The target is an HxlR family transcriptional regulator.

Target sequence: MTSSVTTYQCSVTATVDVAGGKWKPLIVHYLMDGTKRYGELRRLIGTVTQRSLTLQLRELELDGIVIREVFAEVPPRVEYTLTEFGRTLAPVLDAMKAWGDAYIERLGHPVLRESRADR

Starting binder sequence: GMTKREALADVAGYKSADAMSFDDVIDYLINPPDVILEAAKKSPEKERILRKARREKRRAVYGEDQ

Co-folded model of the target and the binder:
């Protein structure tokens, strides 16, 4: 039944539901600098599967973060773009990155610094 | 027979199946633009091929065959 209305105990939970996870922040990030086609997004993210990208784009669309536009040329062109509301996620993504950078540095893991072999 | 990729290219107006990016083929199959749906109706063979391909790809992507 699709009648489950999301009731959030905390506003942070709403943000996580809409823009959290492994792929949605990256999708939103790459769309910040312009409209992208499906293949462009998949190539930019690199490791995302067809399944994940398709599902995540659909969810972002349903939540009003992304628009899928069809341009009626021959052949038709399909593009993904952030809505004005979706663009308001920018400071959220910036904060997530800043915290993540600090967390990664705290780990002190050698792989976070360039490996000796990967110049 | 005609492949799903060939049918899609023809209906969408590409010069050949090779002109379509592989990832854009997936997007077209799952969420076909209305212009593709209308063009497919002009050929029952192509419509049947694309309808079957869409069903198969949606199952693979959404993980459910119900």
């Amino acid at each position: 039944m699709t009648s489950s209305v999301t009731t959030y105990q905390c506003s942070v939970t709403a943000t996580v539901d809409v823009a959290g996870g492994k792929w949605k922040p990256l999708i939103v990030h790459y769309l910040m600098d312009g409209t992208k086609r499906y293949g462009e997004l998949r190539r930019l993210i690199g490791t995302v599967t067809q399944r994940s990208l398709t599902l995540q784009l659909r969810e972002l669309e349903l939540d009003g973060i992304v628009i899928r536009e069809v341009f009626a040329e021959v052949p038709p062109r399909v593009e993904y773009t952030l809505t004005e509301f979706g663009r308001t996620l920018a400071p959220v993504l910036d904060a997530m990155k800043a915290w993540g950078d600090a967390y990664i540095e705290r780990l002190g893991h050698p792989v976070l610094r360039e490996s000796r072999a990967d110049r | 027979g005609m492949t799903k990729r060939e049918a899609l290219a023809d209906v969408a107006g590409y010069k050949s199946a090779d002109a379509m990016s592989f990832d854009d083929v997936i997007d077209y199959l799952i969420n076909p633009p209305d212009v593709i749906l209308e063009a497919a109706k002009k050929s029952p063979e192509k419509e049947r091929i694309l309808r079957k391909a869409r069903r198969e790809k949606r199952r693979a992507v959404y993980g459910e065959d119900q």

All structures and effects on binding described here were predicted by computer, and none was measured.

## Step 1: Positions 26 and 27

Mutating the binder's isoleucine 26 to valine and aspartate 27 to tyrosine, both in helix 2, weakened the modelled interaction. Neither the starting design nor this variant could be placed reliably on the target, so contacts could not explain the difference. The starting design remained the parent, the best design so far and the base for the next mutation.

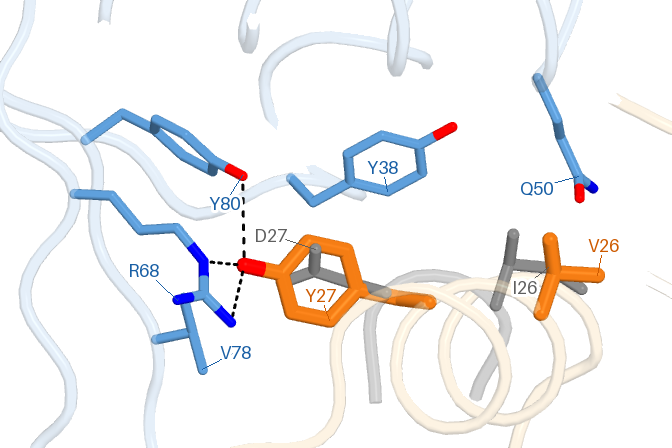
Isoleucine 26 to valine and aspartate 27 to tyrosine, with old side chains in gray, new ones in orange, and the target's Tyr38, Gln50, Arg68, Val78 and Tyr80 in blue. The close-ups each come from a single predicted structure, whose polar contacts are dashed; the text counts only contacts that most of the models share.

## Step 2: Position 12

When alanine 12 in helix 1 was changed to lysine, predicted affinity fell. A methyl group had become a long, positively charged side chain, but with no trustworthy binding arrangement before or after, the cause was unclear. Ala12 stayed.

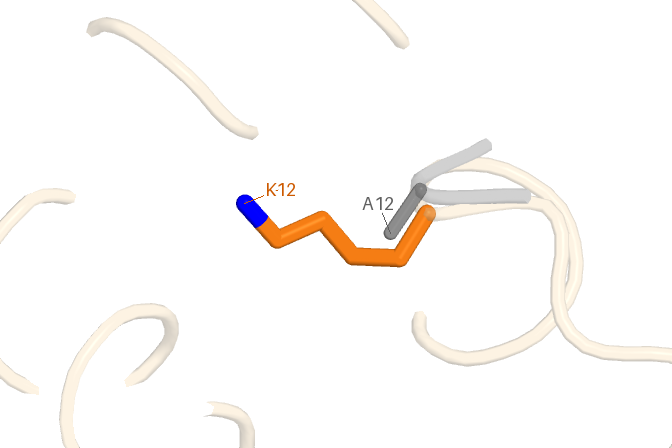
Alanine 12 to lysine, with the old binder laid onto the new pose and no target residue close enough to draw.

## Step 3: Position 61

Changing valine 61 to isoleucine in helix 4 strengthened the modelled interaction. The binder now had a well-defined position, with Ile61 resting against the target's Arg51, Thr54 and Leu55 and making a backbone hydrogen bond to Arg51. Isoleucine is one carbon larger than valine and probably filled the space against this target helix better. This variant became the parent.

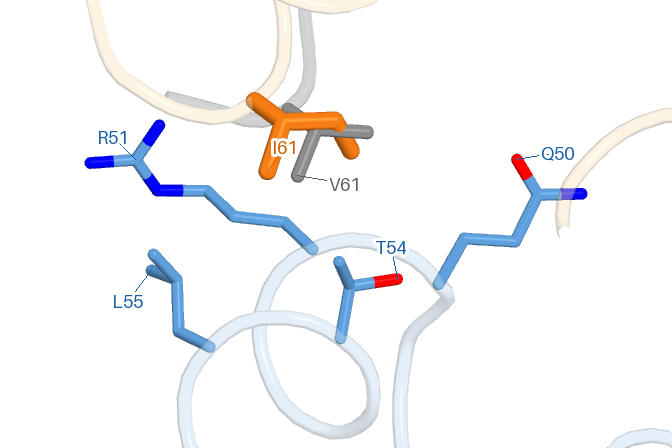
Valine 61 to isoleucine, beside the target's Gln50, Arg51, Thr54 and Leu55.

## Step 4: Positions 23 and 27

Aspartate 23 to serine and aspartate 27 to threonine together lowered predicted affinity sharply. In the parent, Asp23 lay against the target's Tyr38 and Gly39 and formed a salt bridge with Arg42. The binder's Asp27 also touched target Tyr38, paired with Arg68 and hydrogen-bonded to Tyr80.

The variant lost its reliable placement and was dropped. Removing two negative charges that faced arginines was the likely cause, though their separate contributions were unknown.

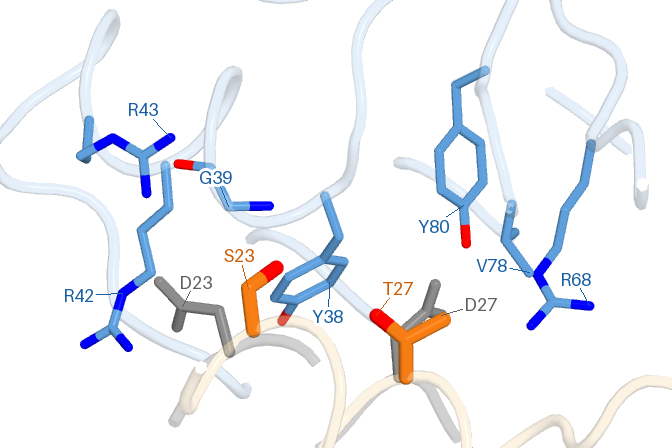
Aspartate 23 to serine and aspartate 27 to threonine, laid onto the parent's pose near the target's Tyr38, Arg42, Arg68 and Tyr80.

## Step 5: Positions 31 and 60

With asparagine 31 changed to glutamine and alanine 60 to methionine, the modelled interaction became much weaker. The parent's Asn31, in a loop, had touched target Arg68 and made a backbone hydrogen bond to it. Its Ala60, in helix 4, had made one to target Arg51. Larger side chains may have disturbed these close approaches, but the variant's position was too uncertain to tell. Neither mutation was kept.

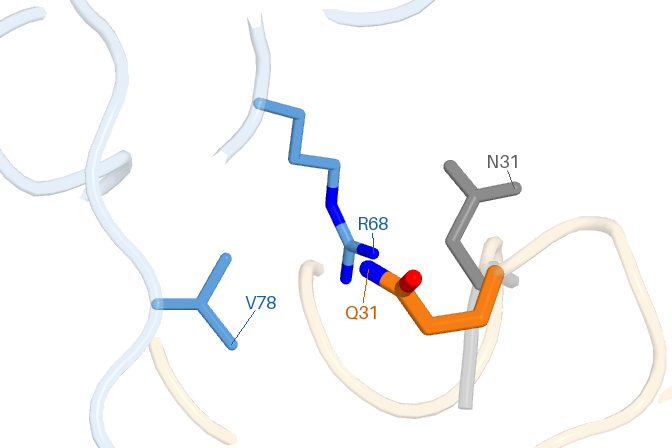
Asparagine 31 to glutamine, laid onto the parent's pose beside the target's Arg68 and Val78.

## Step 6: Positions 28 and 36

Tyrosine 28 to alanine, paired with isoleucine 36 to phenylalanine, caused a large fall in predicted affinity. Both binder residues had met Pro76 in a target loop: Tyr28 hydrogen-bonded to its backbone, while Ile36 leaned on it from helix 3. Removing one ring and adding another may have spoiled the fit around this proline. The variant had no dependable pose and was set aside.

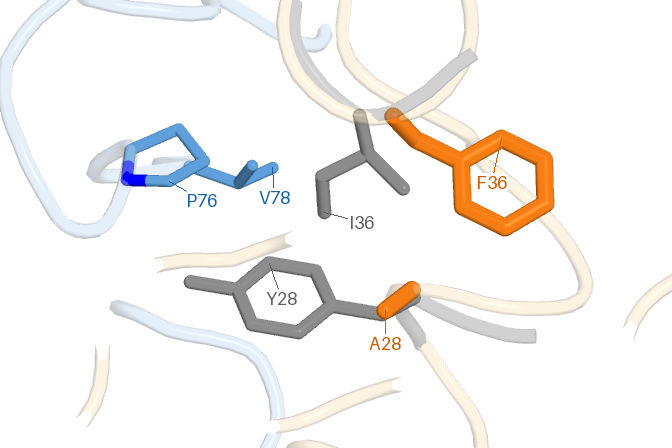
Tyrosine 28 to alanine and isoleucine 36 to phenylalanine, laid onto the parent's pose by the target's Pro76 and Val78.

## Step 7: Position 31

Mutating asparagine 31 to leucine greatly weakened the modelled interaction. Asn31 had sat against target Arg68, whereas the leucine variant could not be placed with confidence. The two side chains are similar in size, which suggested that a polar group suited this spot beside a charged residue better than pure hydrocarbon. The parent was unchanged.

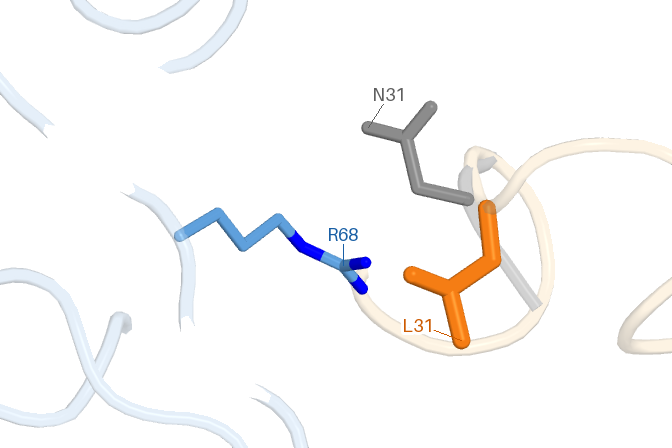
Asparagine 31 to leucine, laid onto the parent's pose next to the target's Arg68.

## Step 8: Position 27

Aspartate 27 to tyrosine, this time alone, sent predicted affinity far below the parent's. Asp27 had contacted the target's Tyr38, Arg68 and Tyr80, and no convincing complex emerged without it. Tyrosine can donate and accept hydrogen bonds, but it is bulky and neutral, so it probably could not replace the salt bridge to Arg68. The mutation was discarded.

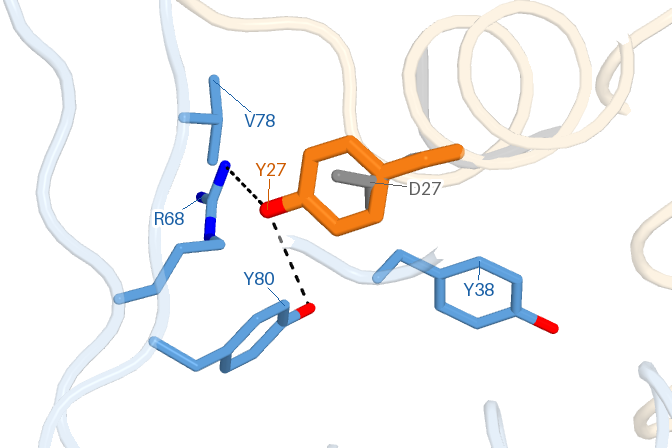
Aspartate 27 to tyrosine, among the target's Tyr38, Arg68, Val78 and Tyr80.

## Step 9: Position 27

Changing aspartate 27 to glutamate raised predicted affinity. Glu27 preserved the salt bridge to target Arg68, the hydrogen bond to Tyr80 and the contact with Tyr38, and also nestled against Val78 and Tyr80. Elsewhere, binder Ile26 now touched target Tyr38, and binder Val35 reached target Ala72.

Glutamate carries the same charge on a chain one carbon longer, which apparently allowed closer packing while keeping the polar contacts. This variant became the parent.

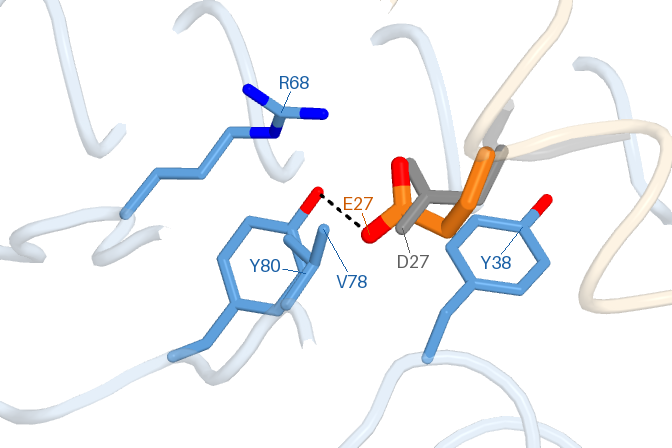
Aspartate 27 to glutamate, among the target's Tyr38, Arg68, Val78 and Tyr80.

## Step 10: Position 28

Tyrosine 28 to glycine left the modelled interaction much weaker. Tyr28 had rested on target Pro76 and hydrogen-bonded to its backbone, and without it the binder's position became uncertain. Glycine has no side chain to make either contact, and its flexibility may also have loosened helix 2. Tyr28 was retained.

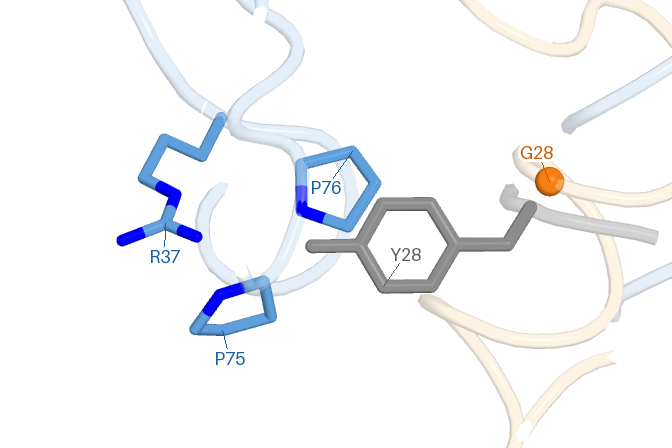
Tyrosine 28 to glycine, near the target's Arg37, Pro75 and Pro76.

## Step 11: Positions 26 and 31

Isoleucine 26 to histidine and asparagine 31 to aspartate together made the modelled interaction much stronger. Ile26 had simply lain against the target's Tyr38 and Gln50. His26 kept those contacts and added hydrogen bonds to both, as well as to target Thr54. The binder's Asp31 kept asparagine's contacts with target Arg68 and added a salt bridge.

Both mutations plausibly offered a better match to a polar surface, but the gain could not be divided between them. Both were carried into the new parent.

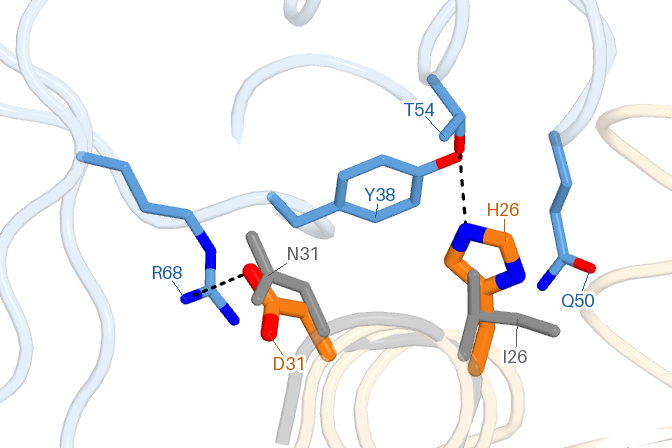
Isoleucine 26 to histidine and asparagine 31 to aspartate, with the target's Tyr38, Gln50, Thr54 and Arg68.

## Step 12: Position 27

When glutamate 27 was mutated to tryptophan, predicted affinity fell steeply. Glu27 had fitted among the target's Tyr38, Val78 and Tyr80 while pairing with Arg68, but the variant found no reliable placement. As with tyrosine, a large neutral ring seemed a poor substitute for an acid, even with aromatic neighbours. Glu27 stayed.

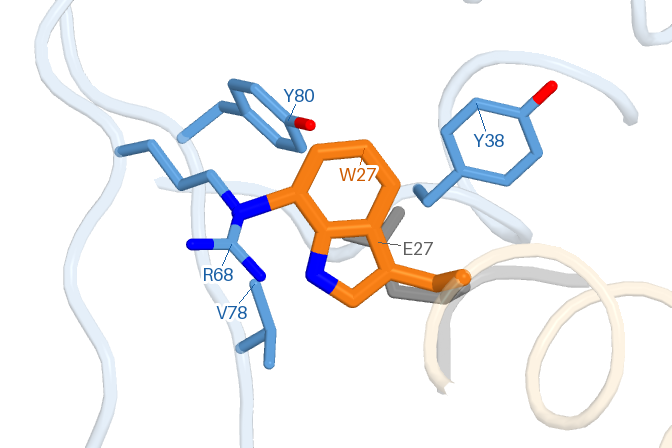
Glutamate 27 to tryptophan, among the target's Tyr38, Arg68, Val78 and Tyr80.

## Step 13: Positions 14 and 23

Combining tyrosine 14 to arginine with aspartate 23 to glutamine weakened the modelled interaction greatly. Tyr14, in a binder loop, had leaned on target Pro75. Binder Asp23 had touched the target's Tyr38, Gly39 and Arg42, with a salt bridge to Arg42 and a hydrogen bond to Gln50.

The variant could not be positioned confidently and was dropped. Losing either the ring against the proline or the charge opposite the arginine could have been responsible.

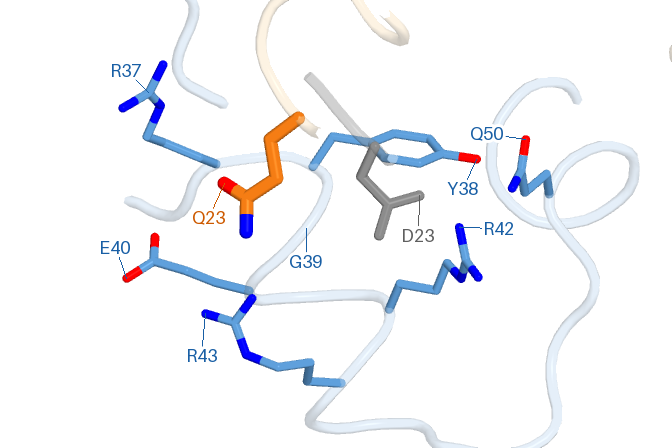
Aspartate 23 to glutamine, with target residues including Tyr38, Gly39, Arg42 and Gln50.

## Step 14: Position 13

Glycine 13 to aspartate brought a large drop in predicted affinity. This loop glycine had only grazed the target's Val74 and Pro75, and the variant had no clear pose, so contacts explained little. The loop may have needed glycine's backbone freedom, or a charge may have been unwelcome beside those nonpolar residues. The parent kept Gly13.

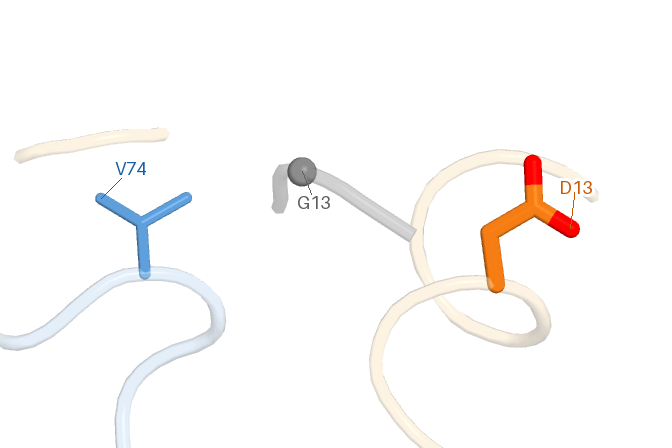
Glycine 13 to aspartate, laid onto the parent's pose near the target's Val74.

## Step 15: Positions 12 and 26

With alanine 12 changed to leucine and histidine 26 back to isoleucine, predicted affinity fell sharply. Binder Ala12 had just brushed the target's Val74, Pro75 and Pro76, where leucine may have been too bulky. Isoleucine, in turn, could not supply His26's hydrogen bonds to the target's Tyr38, Gln50 and Thr54. Either mutation could have contributed, and the variant, which lacked a dependable pose, was set aside.

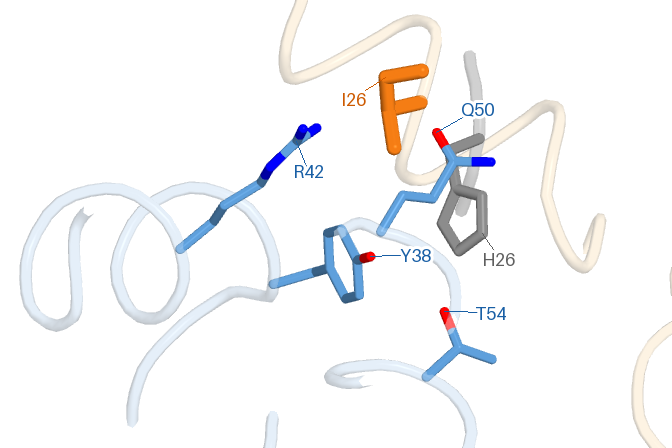
Histidine 26 to isoleucine, near the target's Tyr38, Arg42, Gln50 and Thr54.

## Step 16: Position 26

Mutating histidine 26 to tyrosine left predicted affinity about the same. Tyr26 gave up histidine's hydrogen bonds and lay against the target's Gln50 and Arg51. Binder Asp31 lost its salt bridge to target Arg68, and binder Lys57 its hydrogen bond to target Gln50.

In exchange, binder Tyr28 gained hydrogen bonds to the target's Arg37 and Val78 backbone, and binder Phe22 traded its packing against Gln50 for a backbone hydrogen bond. Gains and losses apparently balanced, and the parent kept His26.

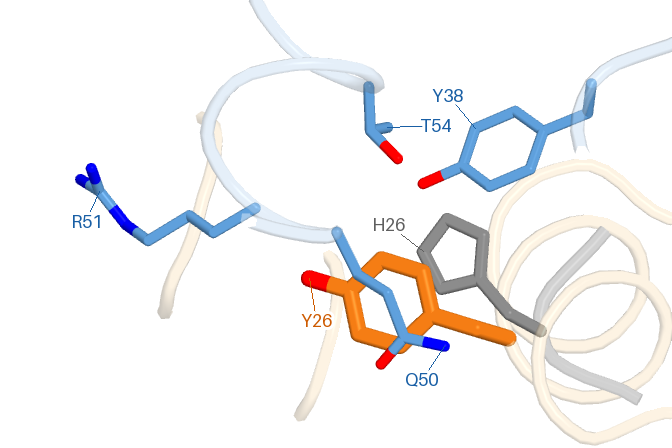
Histidine 26 to tyrosine, near the target's Tyr38, Gln50, Arg51 and Thr54.

## Step 17: Positions 31 and 61

Aspartate 31 to tyrosine, together with isoleucine 61 to tyrosine, made the modelled interaction weaker. Tyr31 kept the backbone hydrogen bond to target Arg68 and touched Thr54, but lost the salt bridge. Binder Tyr61 held on to target Arg51 while losing Thr54 and Leu55.

The binder's His26 and Lys57 also lost hydrogen bonds to target Gln50. New contacts from binder Tyr28 to the target's Arg37 and Val78 seemingly did not compensate, and neither mutation was kept.

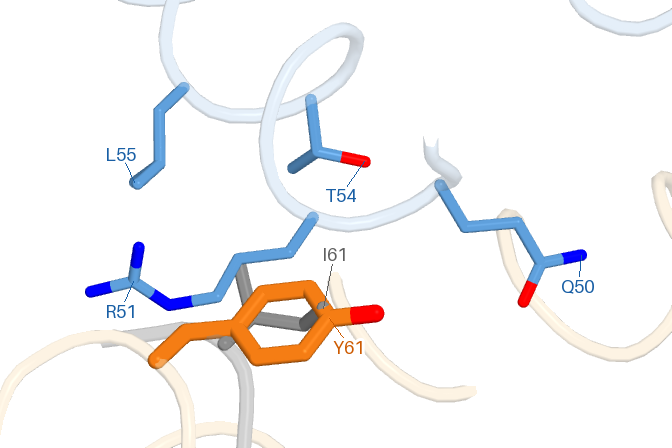
Isoleucine 61 to tyrosine, beside the target's Gln50, Arg51, Thr54 and Leu55.

## Step 18: Position 31

Changing aspartate 31 to leucine lowered predicted affinity greatly. Leu31 retained the backbone hydrogen bond to target Arg68 but not the salt bridge, and settled against the target's Tyr38 and Val78. Binder Glu27 lost its contact with Tyr38 and its own bridge to Arg68, while binder Asp24 lost one to target Arg37. Leucine may have intruded on the patch that Glu27 occupied. Asp31 stayed.

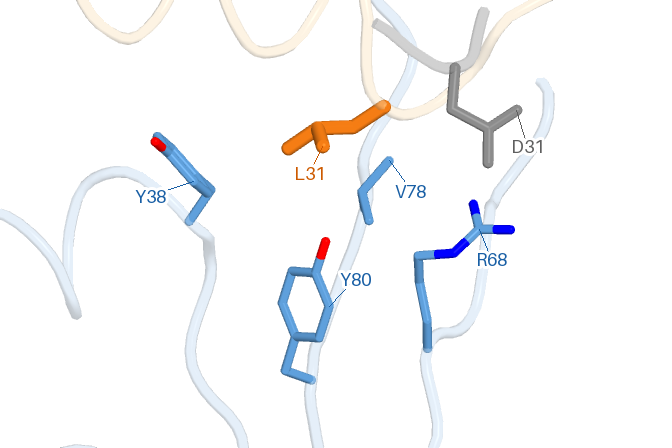
Aspartate 31 to leucine, with the target's Tyr38, Arg68, Val78 and Tyr80.

## Step 19: Position 22

Phenylalanine 22 to aspartate, in helix 2, made no appreciable difference to the modelled interaction. Phe22 had rested against target Gln50, and Asp22 made a backbone hydrogen bond to it instead. Such different residues performing alike suggested that this side chain mattered little. The parent was retained.

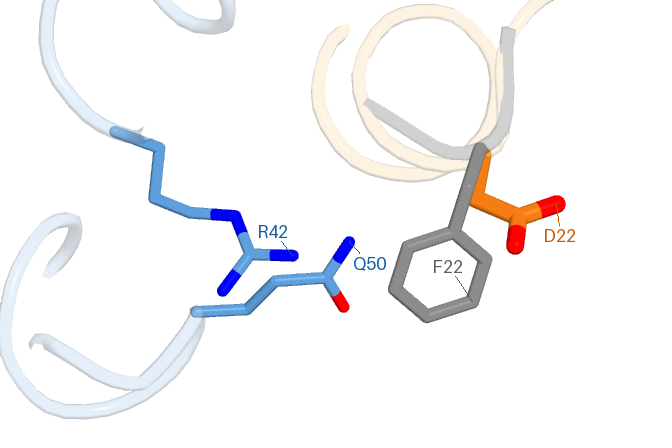
Phenylalanine 22 to aspartate, near the target's Arg42 and Gln50.

## What this target wants

The best design overall came from step 11, with a predicted affinity far above that of the start. It carried four mutations: isoleucine 26 to histidine, aspartate 27 to glutamate, asparagine 31 to aspartate and valine 61 to isoleucine.

Final binder sequence: GMTKREALADVAGYKSADAMSFDDVHEYLIDPPDVILEAAKKSPEKERILRKARREKRRAIYGEDQ

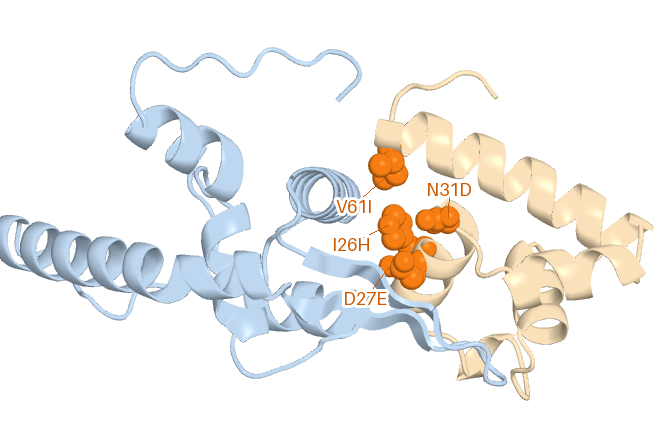
The final complex, with the target in pale blue, the binder in pale orange and side chains that differ from the start as orange spheres.

The predictions favored acidic binder residues opposite the target's arginines: Asp23 facing Arg42, Asp24 facing Arg37, and Glu27 and Asp31 facing Arg68. The evidence was clearest at position 27, where glutamate outperformed aspartate and large aromatic residues did far worse. At position 26, histidine offered hydrogen bonds to the target's Tyr38, Gln50 and Thr54, although tyrosine did about as well through different contacts.

Around this polar centre, the models favored closely fitting nonpolar contacts. Isoleucine at binder position 61 suited the target helix bearing Arg51, Thr54 and Leu55, with binder Tyr62 alongside. The binder's Tyr14, Tyr28, Pro33, Val35 and Ile36 gathered around the target's Pro75 and Pro76, and Tyr28 added a hydrogen bond to the backbone there. Binder position 22 accepted either phenylalanine or aspartate.

The predictions argued against replacing the binder's acid at 27 with a ring, putting leucine at 31, removing the Tyr28 side chain or changing Gly13 to aspartate. Neutral residues at 23 and larger ones at 12 also looked unfavorable, though most of that evidence came from paired mutations.